# An antibody Fv against a Dyella DUF2281 protein

The binder covers a surface built from helices, an adjoining loop and the C-terminal tail of a DUF2281 domain-containing protein from Dyella. Charged, polar and aromatic side chains all share this patch.

Target sequence: MDQDALYTKAVRLREILNDLSPSSEAAQTLLAAIGPLLERAISREVSAPLERHMPGGHMVWVEESLRDFPELEEAYAQFQNEILGGR

Starting Fv: VH: EVQLVQSGAEVKKPGESLRISCKGSGYTFTNYLIEWVRQMPGKGLEWMGDIYIRFDNTNYSPSFQGHVTISADKSISTAYLQWSSLKASDTAMYYCARSQEFGQYPFDYWGQGTLVTVSS VL: DIVMTQTPLSLPVTPGEPASISCKSSQSLLFEEDNLIYLTWYLQKPGQSPQLLIYWASKRASGVPDRFSGSGSGTDFTLKISRVEAEDVGVYYCQNLLEIPPTFGQGTKLEIK

Predicted starting complex, target first:
Amino acid sequence: MDQDALYTKAVRLREILNDLSPSSEAAQTLLAAIGPLLERAISREVSAPLERHMPGGHMVWVEESLRDFPELEEAYAQFQNEILGGR
Amino acid sequence: EVQLVQSGAEVKKPGESLRISCKGSGYTFTNYLIEWVRQMPGKGLEWMGDIYIRFDNTNYSPSFQGHVTISADKSISTAYLQWSSLKASDTAMYYCARSQEFGQYPFDYWGQGTLVTVSS
Amino acid sequence: DIVMTQTPLSLPVTPGEPASISCKSSQSLLFEEDNLIYLTWYLQKPGQSPQLLIYWASKRASGVPDRFSGSGSGTDFTLKISRVEAEDVGVYYCQNLLEIPPTFGQGTKLEIK
């Protein structure tokens, strides 16, 4: 897990979620679920890859509307890959 | 319609190499994982490993680490399971299945299976 | 690794009667961070590939009849069929999806007697 990459990906994902939240209830819910984790990553307080998975993953699966936003889907995947250590 | 289509049945001898395939269609292949599951004759399901197609990340069950190789070719939406040297104990049905890239999700679509028979 | 233990291994039933299958995990499948229970059920009908039946312990997959229900918490889970039909025969598997490896139970063979 690369701390500089994690920071950059966390900032990008937060930016996209903030941009979408005014018009997407699914984006609001996802931001509420992972927002605390994003802030920890941005503050460089995530010292090791997560042992399990990111919280709120059900939002992407059940709320297929997030797949209508390719930039969000890509940013989410990039952040997830980094914080899980490529697992 | 989502489909996973596997390559046909194989009859091999111990020590031979083999690669079987799983082709996905009806969805964006790179947005998902492909899971590999073994079912020995008359036995239950065993997870072998997976590949996260977007990043080419592989995970292996400890029981299969070093014995099989999982890979994919994004350009033809196909995942592979490969042995460099088959054993008689590799005789089994092999399934591929799809799961979501965002966490550990159910295996929602399964291939039809590939029967591999390894005998002298 | 999380060990998944199913009982019974064989379950003969009379059509129209209820059936119940137990699955026990060696550790809790609750992920406290999202409050979801990462237990999944599959059905493998004779001669077929497995098919998704229930996920998150109790959520029916698309197209699954409401006579199937899942329940449980922590380490103890149950799949119930309120009225068994002929098409329900096959082997039922529970699966841990909380962590890698996503281990399966041994299976429960449901058959008509």

Every structure and binding effect here is a model's prediction, and none is an experimental finding. Numbering is sequential along each chain. Binder residues are marked VH or VL, and unmarked residues belong to the target.

## CDR-H2 and the CDR-L3 edge

Step 1 swaps VH Phe55 to Tyr, and predicted affinity falls sharply. The original ring lies against Ala77, Gln78 and Asn81 on a target helix. The variant cannot be placed reliably, so poor accommodation of the added hydroxyl is only a guess.

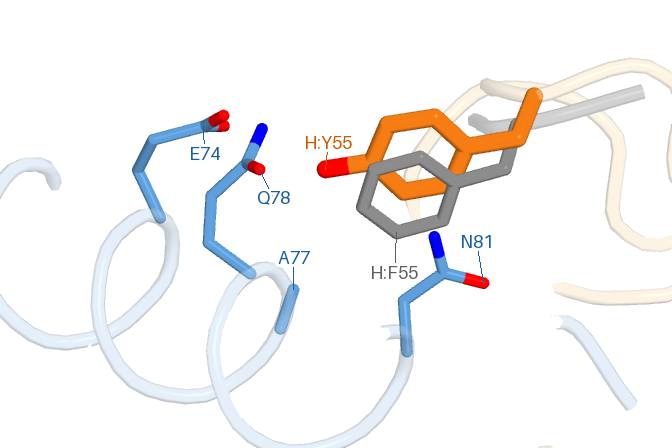
VH Phe55 to Tyr, laid onto the earlier pose, with the old side chain gray, the new one orange and target Glu74, Ala77, Gln78 and Asn81 blue. The close-ups each come from a single predicted structure, whose polar contacts are dashed; the text goes by what most predictions agree on, which may be fewer bonds.

Step 2, VH Phe55 to Thr, lowers predicted affinity. Threonine only grazes Gly86 and Arg87, and the binder shifts. VH Asn57 loses its hydrogen bonds to Asn81 and the Gly86 backbone, which new contacts from CDR-H1 apparently cannot offset.

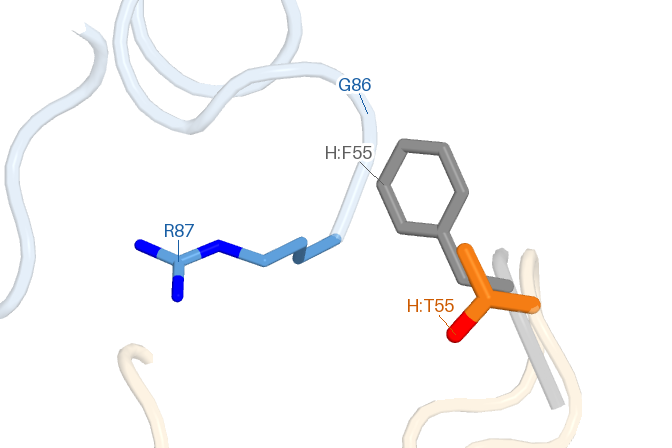
VH Phe55 to Thr near Gly86 and Arg87, with the old binder laid onto the new pose.

With VL Leu98 to Thr in step 3, predicted affinity holds about level. Leucine's packing against Arg52 dwindles to a light touch, suggesting that this contact contributes little. The starting design remains the running best.

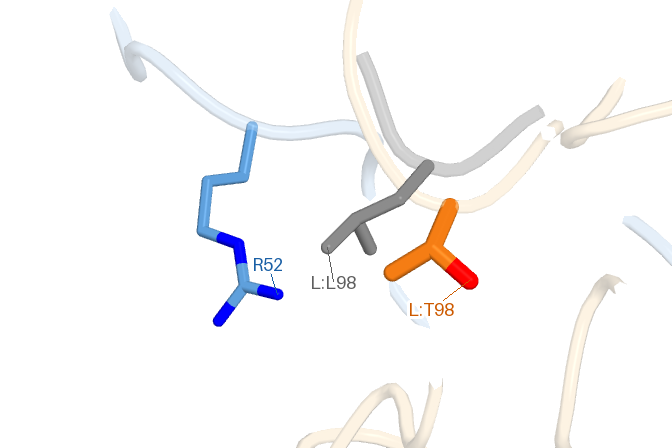
VL Leu98 to Thr beside target Arg52.

In step 4, VH Tyr52 to His raises predicted affinity and is carried forward. Tyrosine skims Ala77 and Gln80, and the smaller histidine skims Gln80 and Arg87, so direct contacts do not explain the gain. Elsewhere, VH Phe102 picks up packing against Arg67, which may help.

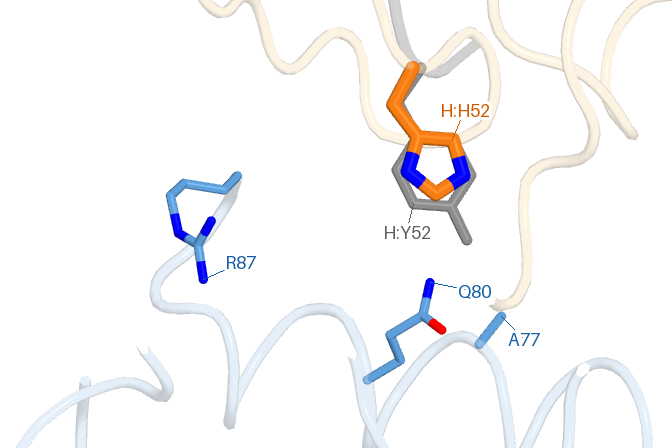
VH Tyr52 to His with Ala77, Gln80 and Arg87.

## CDR-H3 and CDR-L1

Step 5 takes VH Glu101 to Arg, and predicted affinity drops steeply. Glutamate, though close to the like-charged Glu73, forms a salt bridge with Arg67 and bonds through its backbone to Gln80. Arginine instead hydrogen-bonds to the Arg87 backbone. Losing the charge pair is a likely cost.

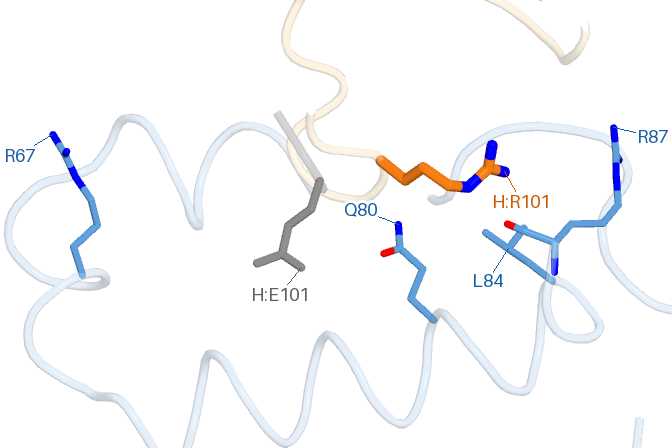
VH Glu101 to Arg with Arg67, Gln80, Leu84 and Arg87.

Step 6 pairs VL Asp34 to Trp with VL Leu36 to Glu, and predicted affinity falls. Tryptophan keeps the Pro55 contact and reaches Ala33, but gives up aspartate's hydrogen bond to the Gly56 backbone. Glutamate loses leucine's packing against His58. Either swap could be responsible.

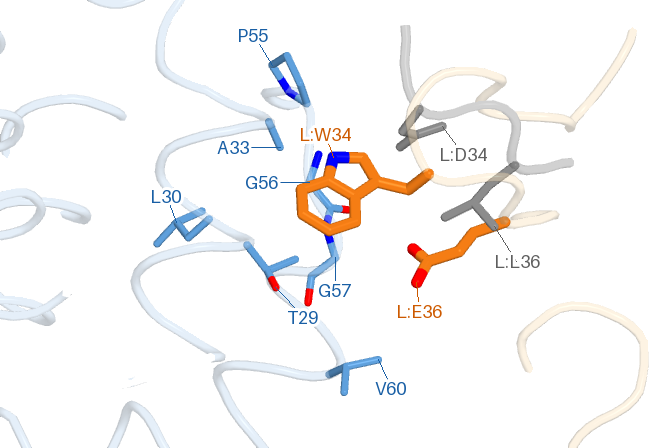
VL Asp34 to Trp and VL Leu36 to Glu near Ala33, Pro55, Gly56 and Gly57.

VH Phe102 to Met, step 7, brings a large fall in predicted affinity. The ring nestles among Trp61, Arg67, Glu73, Tyr76 and Ala77. Of these, methionine retains only Trp61 and Tyr76, while adding Gly57. A flexible chain seems a poor substitute for a flat aromatic face.

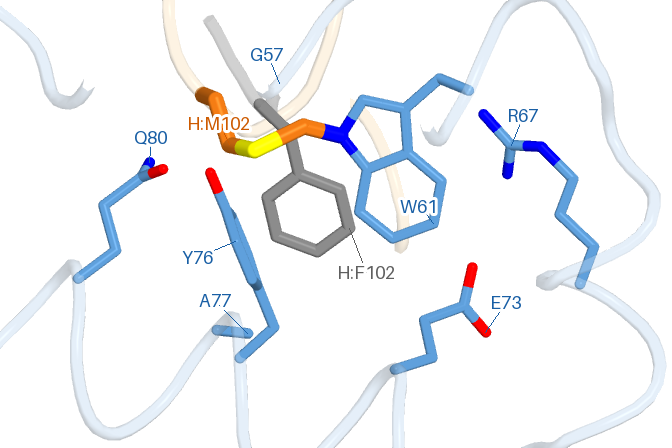
VH Phe102 to Met among Gly57, Trp61, Arg67, Glu73, Tyr76 and Ala77.

Step 8 tries VH Phe102 to Trp, and predicted affinity again falls far. The indole lies against Gln80, Leu84 and Arg87, away from all of phenylalanine's partners. It is probably too large for the original site, despite being aromatic.

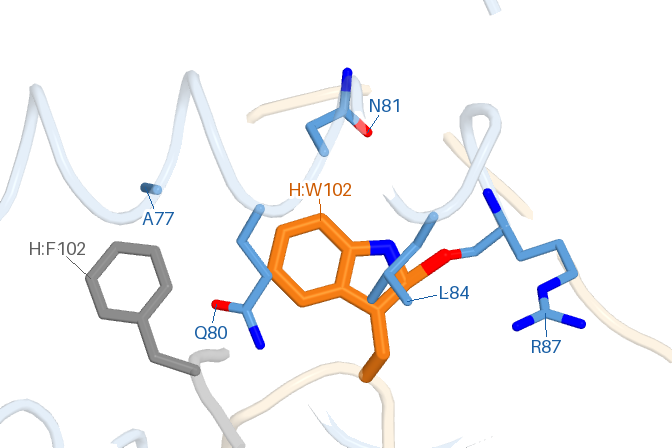
VH Phe102 to Trp near Gln80, Leu84 and Arg87, with the old binder laid onto the new pose.

Step 9 combines VH Gln100 to His with VL Tyr38 to Phe, and predicted affinity rises. Glutamine's hydrogen bond to Arg67 gives way to histidine packing against Trp61, a plausible pairing of rings. VL Phe38 keeps the His53 contact without the hydroxyl. Both swaps join the running best, and their contributions cannot be separated.

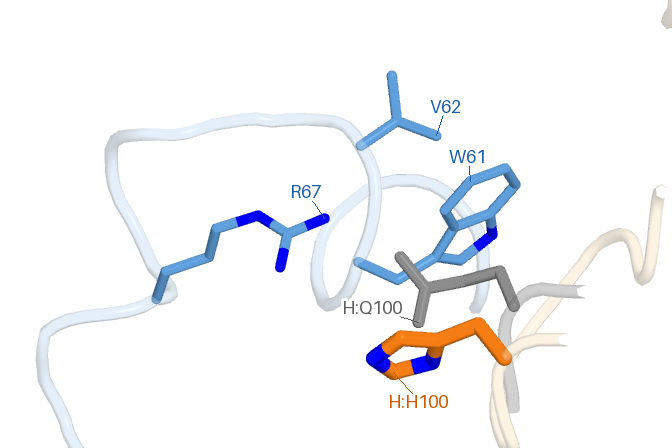
VH Gln100 to His with Trp61, Val62 and Arg67.

## The heavy chain along the target helices

In step 10, VH Phe55 to Asp sends predicted affinity far down. No dependable pose emerges, so the new contacts are unknown. Together with the tyrosine and threonine results, this suggests that the surface at Ala77, Gln78 and Asn81 prefers a wholly nonpolar side chain.

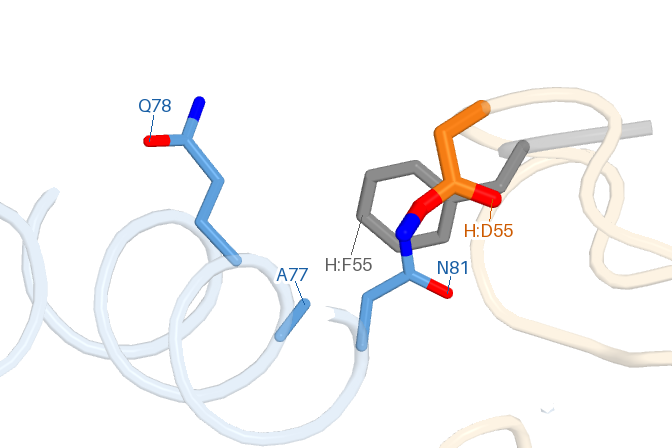
VH Phe55 to Asp beside Ala77, Gln78 and Asn81.

Step 11 swaps VH Pro106 to Gly, and predicted affinity climbs. Proline rests on Trp61, whereas glycine makes no lasting contact. Its neighbours gain, however: VH Phe102 packs against Trp61, VH Gln104 meets His53, and VH Tyr105 hydrogen-bonds to the Val62 backbone. A freer backbone may let CDR-H3 settle more closely. The running best now includes this glycine.

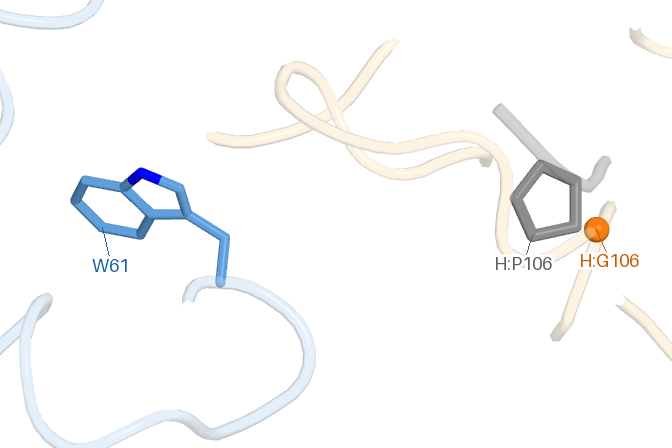
VH Pro106 to Gly beside Trp61.

With VH Phe102 to Leu in step 12, predicted affinity falls sharply. Leucine still reaches Trp61, Tyr76 and Ala77, and trades Arg67 for Glu73. So modest a change hardly explains the size of the fall, though a flat ring may suit arginine and the neighbouring aromatics better than a branched chain does.

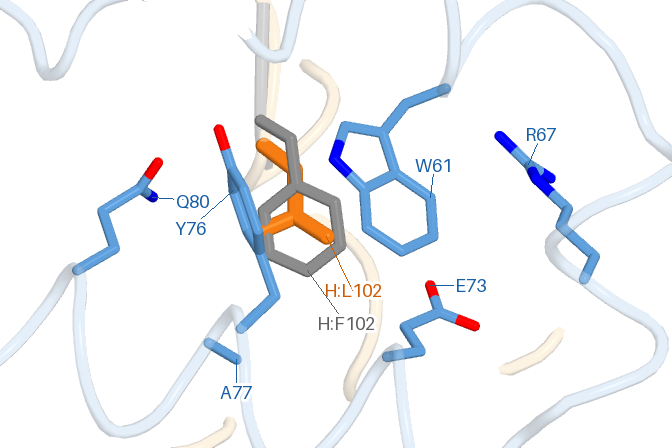
VH Phe102 to Leu among Trp61, Arg67, Glu73, Tyr76 and Ala77.

Step 13 makes two swaps, VH Asn57 to Asp and VH Glu101 to Gln, and predicted affinity plunges. Aspartate loses the hydrogen bonds to Asn81 and the Gly86 backbone, perhaps because it lacks asparagine's donor group. Glutamine keeps the backbone bond to Gln80 but cannot form the Arg67 salt bridge. That loss echoes step 5, although neither swap is isolated here.

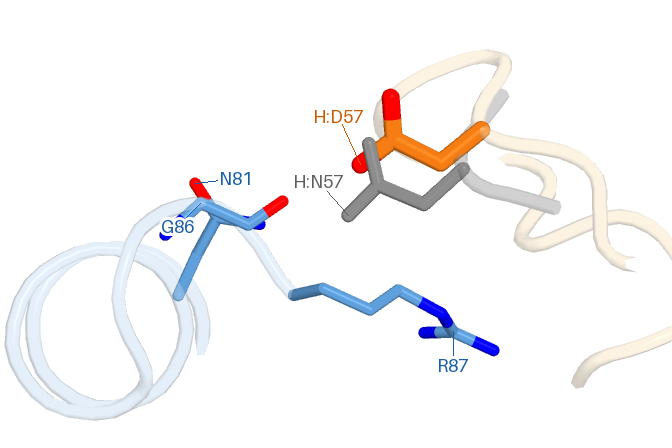
VH Asn57 to Asp with Asn81, Gly86 and Arg87.

## Around target His58 and Trp61

Step 14, VH Tyr105 to Lys, lowers predicted affinity. Tyrosine lies against His58, Trp61 and Val62 and hydrogen-bonds to the backbones of His58 and Val62. Lysine retains only the Val62 packing. The site appears to reward a ring and a hydroxyl together.

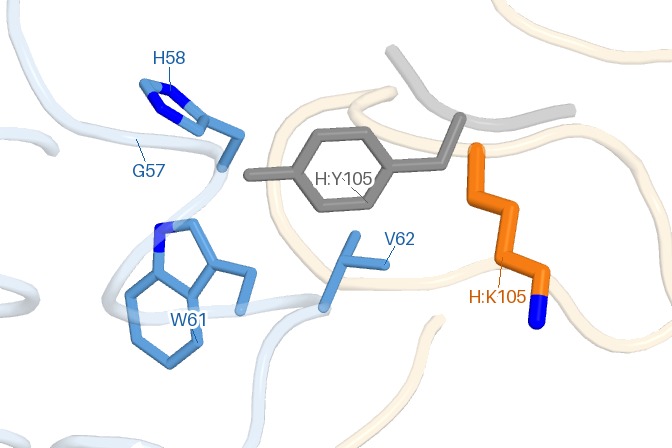
VH Tyr105 to Lys with Gly57, His58, Trp61 and Val62.

After VL Phe38 to Leu in step 15, predicted affinity is much lower. Phenylalanine spans His53 and His58, while leucine reaches only His53. VH Tyr105 also loses its Trp61 packing and its bond to Val62, so the light-chain ring may help position CDR-H3.

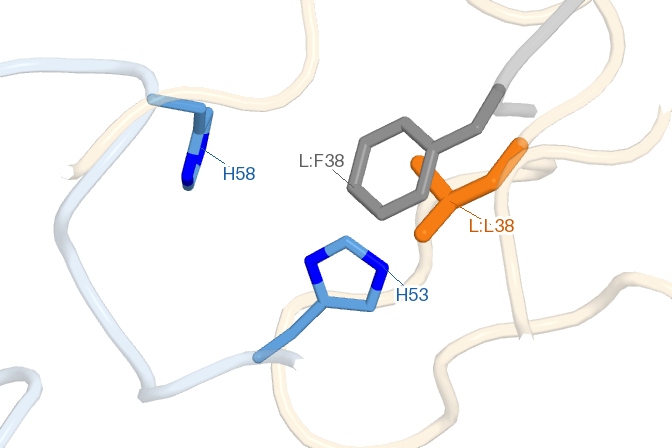
VL Phe38 to Leu beside His53 and His58.

Step 16 changes VH Phe102 to Pro, and predicted affinity falls steeply. Proline contacts Arg52 and Gln80 in place of Trp61, Arg67, Tyr76 and Ala77. The hydrogen bonds from VH His100 to Arg67 and from VH Glu101 to Gln80 also disappear. Besides removing the aromatic ring, proline probably distorts the loop.

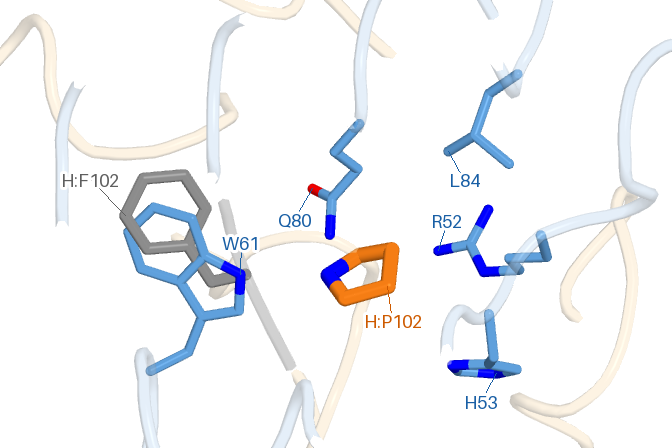
VH Phe102 to Pro near Arg52, Trp61 and Gln80, with the old binder laid onto the new pose.

## The whole interface

The best design overall comes from step 11 and carries VH Tyr52 to His, VH Gln100 to His, VH Pro106 to Gly and VL Tyr38 to Phe. Its predicted affinity is far above that of the start, and its interface is modelled with confidence.

Final Fv: VH: EVQLVQSGAEVKKPGESLRISCKGSGYTFTNYLIEWVRQMPGKGLEWMGDIHIRFDNTNYSPSFQGHVTISADKSISTAYLQWSSLKASDTAMYYCARSHEFGQYGFDYWGQGTLVTVSS VL: DIVMTQTPLSLPVTPGEPASISCKSSQSLLFEEDNLIFLTWYLQKPGQSPQLLIYWASKRASGVPDRFSGSGSGTDFTLKISRVEAEDVGVYYCQNLLEIPPTFGQGTKLEIK

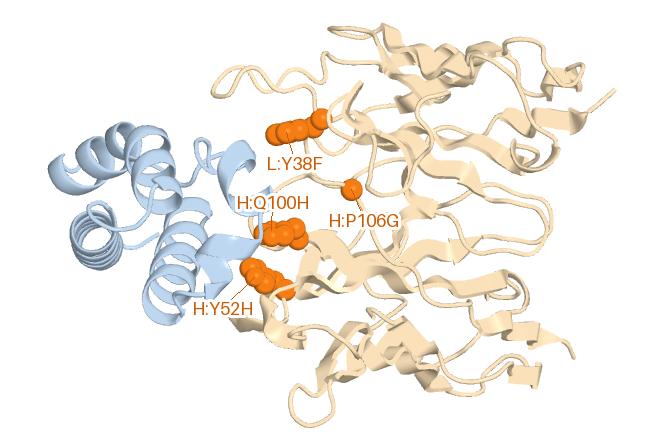
The final complex, with the target pale blue, the binder pale orange and the changed side chains as orange spheres.

The predictions favor phenylalanine at three sites: VH 102 among Trp61, Arg67, Tyr76 and Ala77, VH 55 on the helix from Ala77 to Asn81, and VL 38 across His53 and His58. They also favor an acidic VH 101 facing Arg67, a tyrosine at VH 105 bonding to the target backbone and, less certainly, an asparagine at VH 57. Histidine at VH 52 and glycine at VH 106 seem to help indirectly, while histidine at VH 100 is supported only alongside VL Phe38.

The swaps to avoid, on these predictions, are polar side chains at VH 55, positive charge at VH 101 or VH 105, and leucine at VL 38. At VH 102, shape appears to matter as much as hydrophobicity, since methionine, leucine, proline and the larger tryptophan all fall far short of phenylalanine.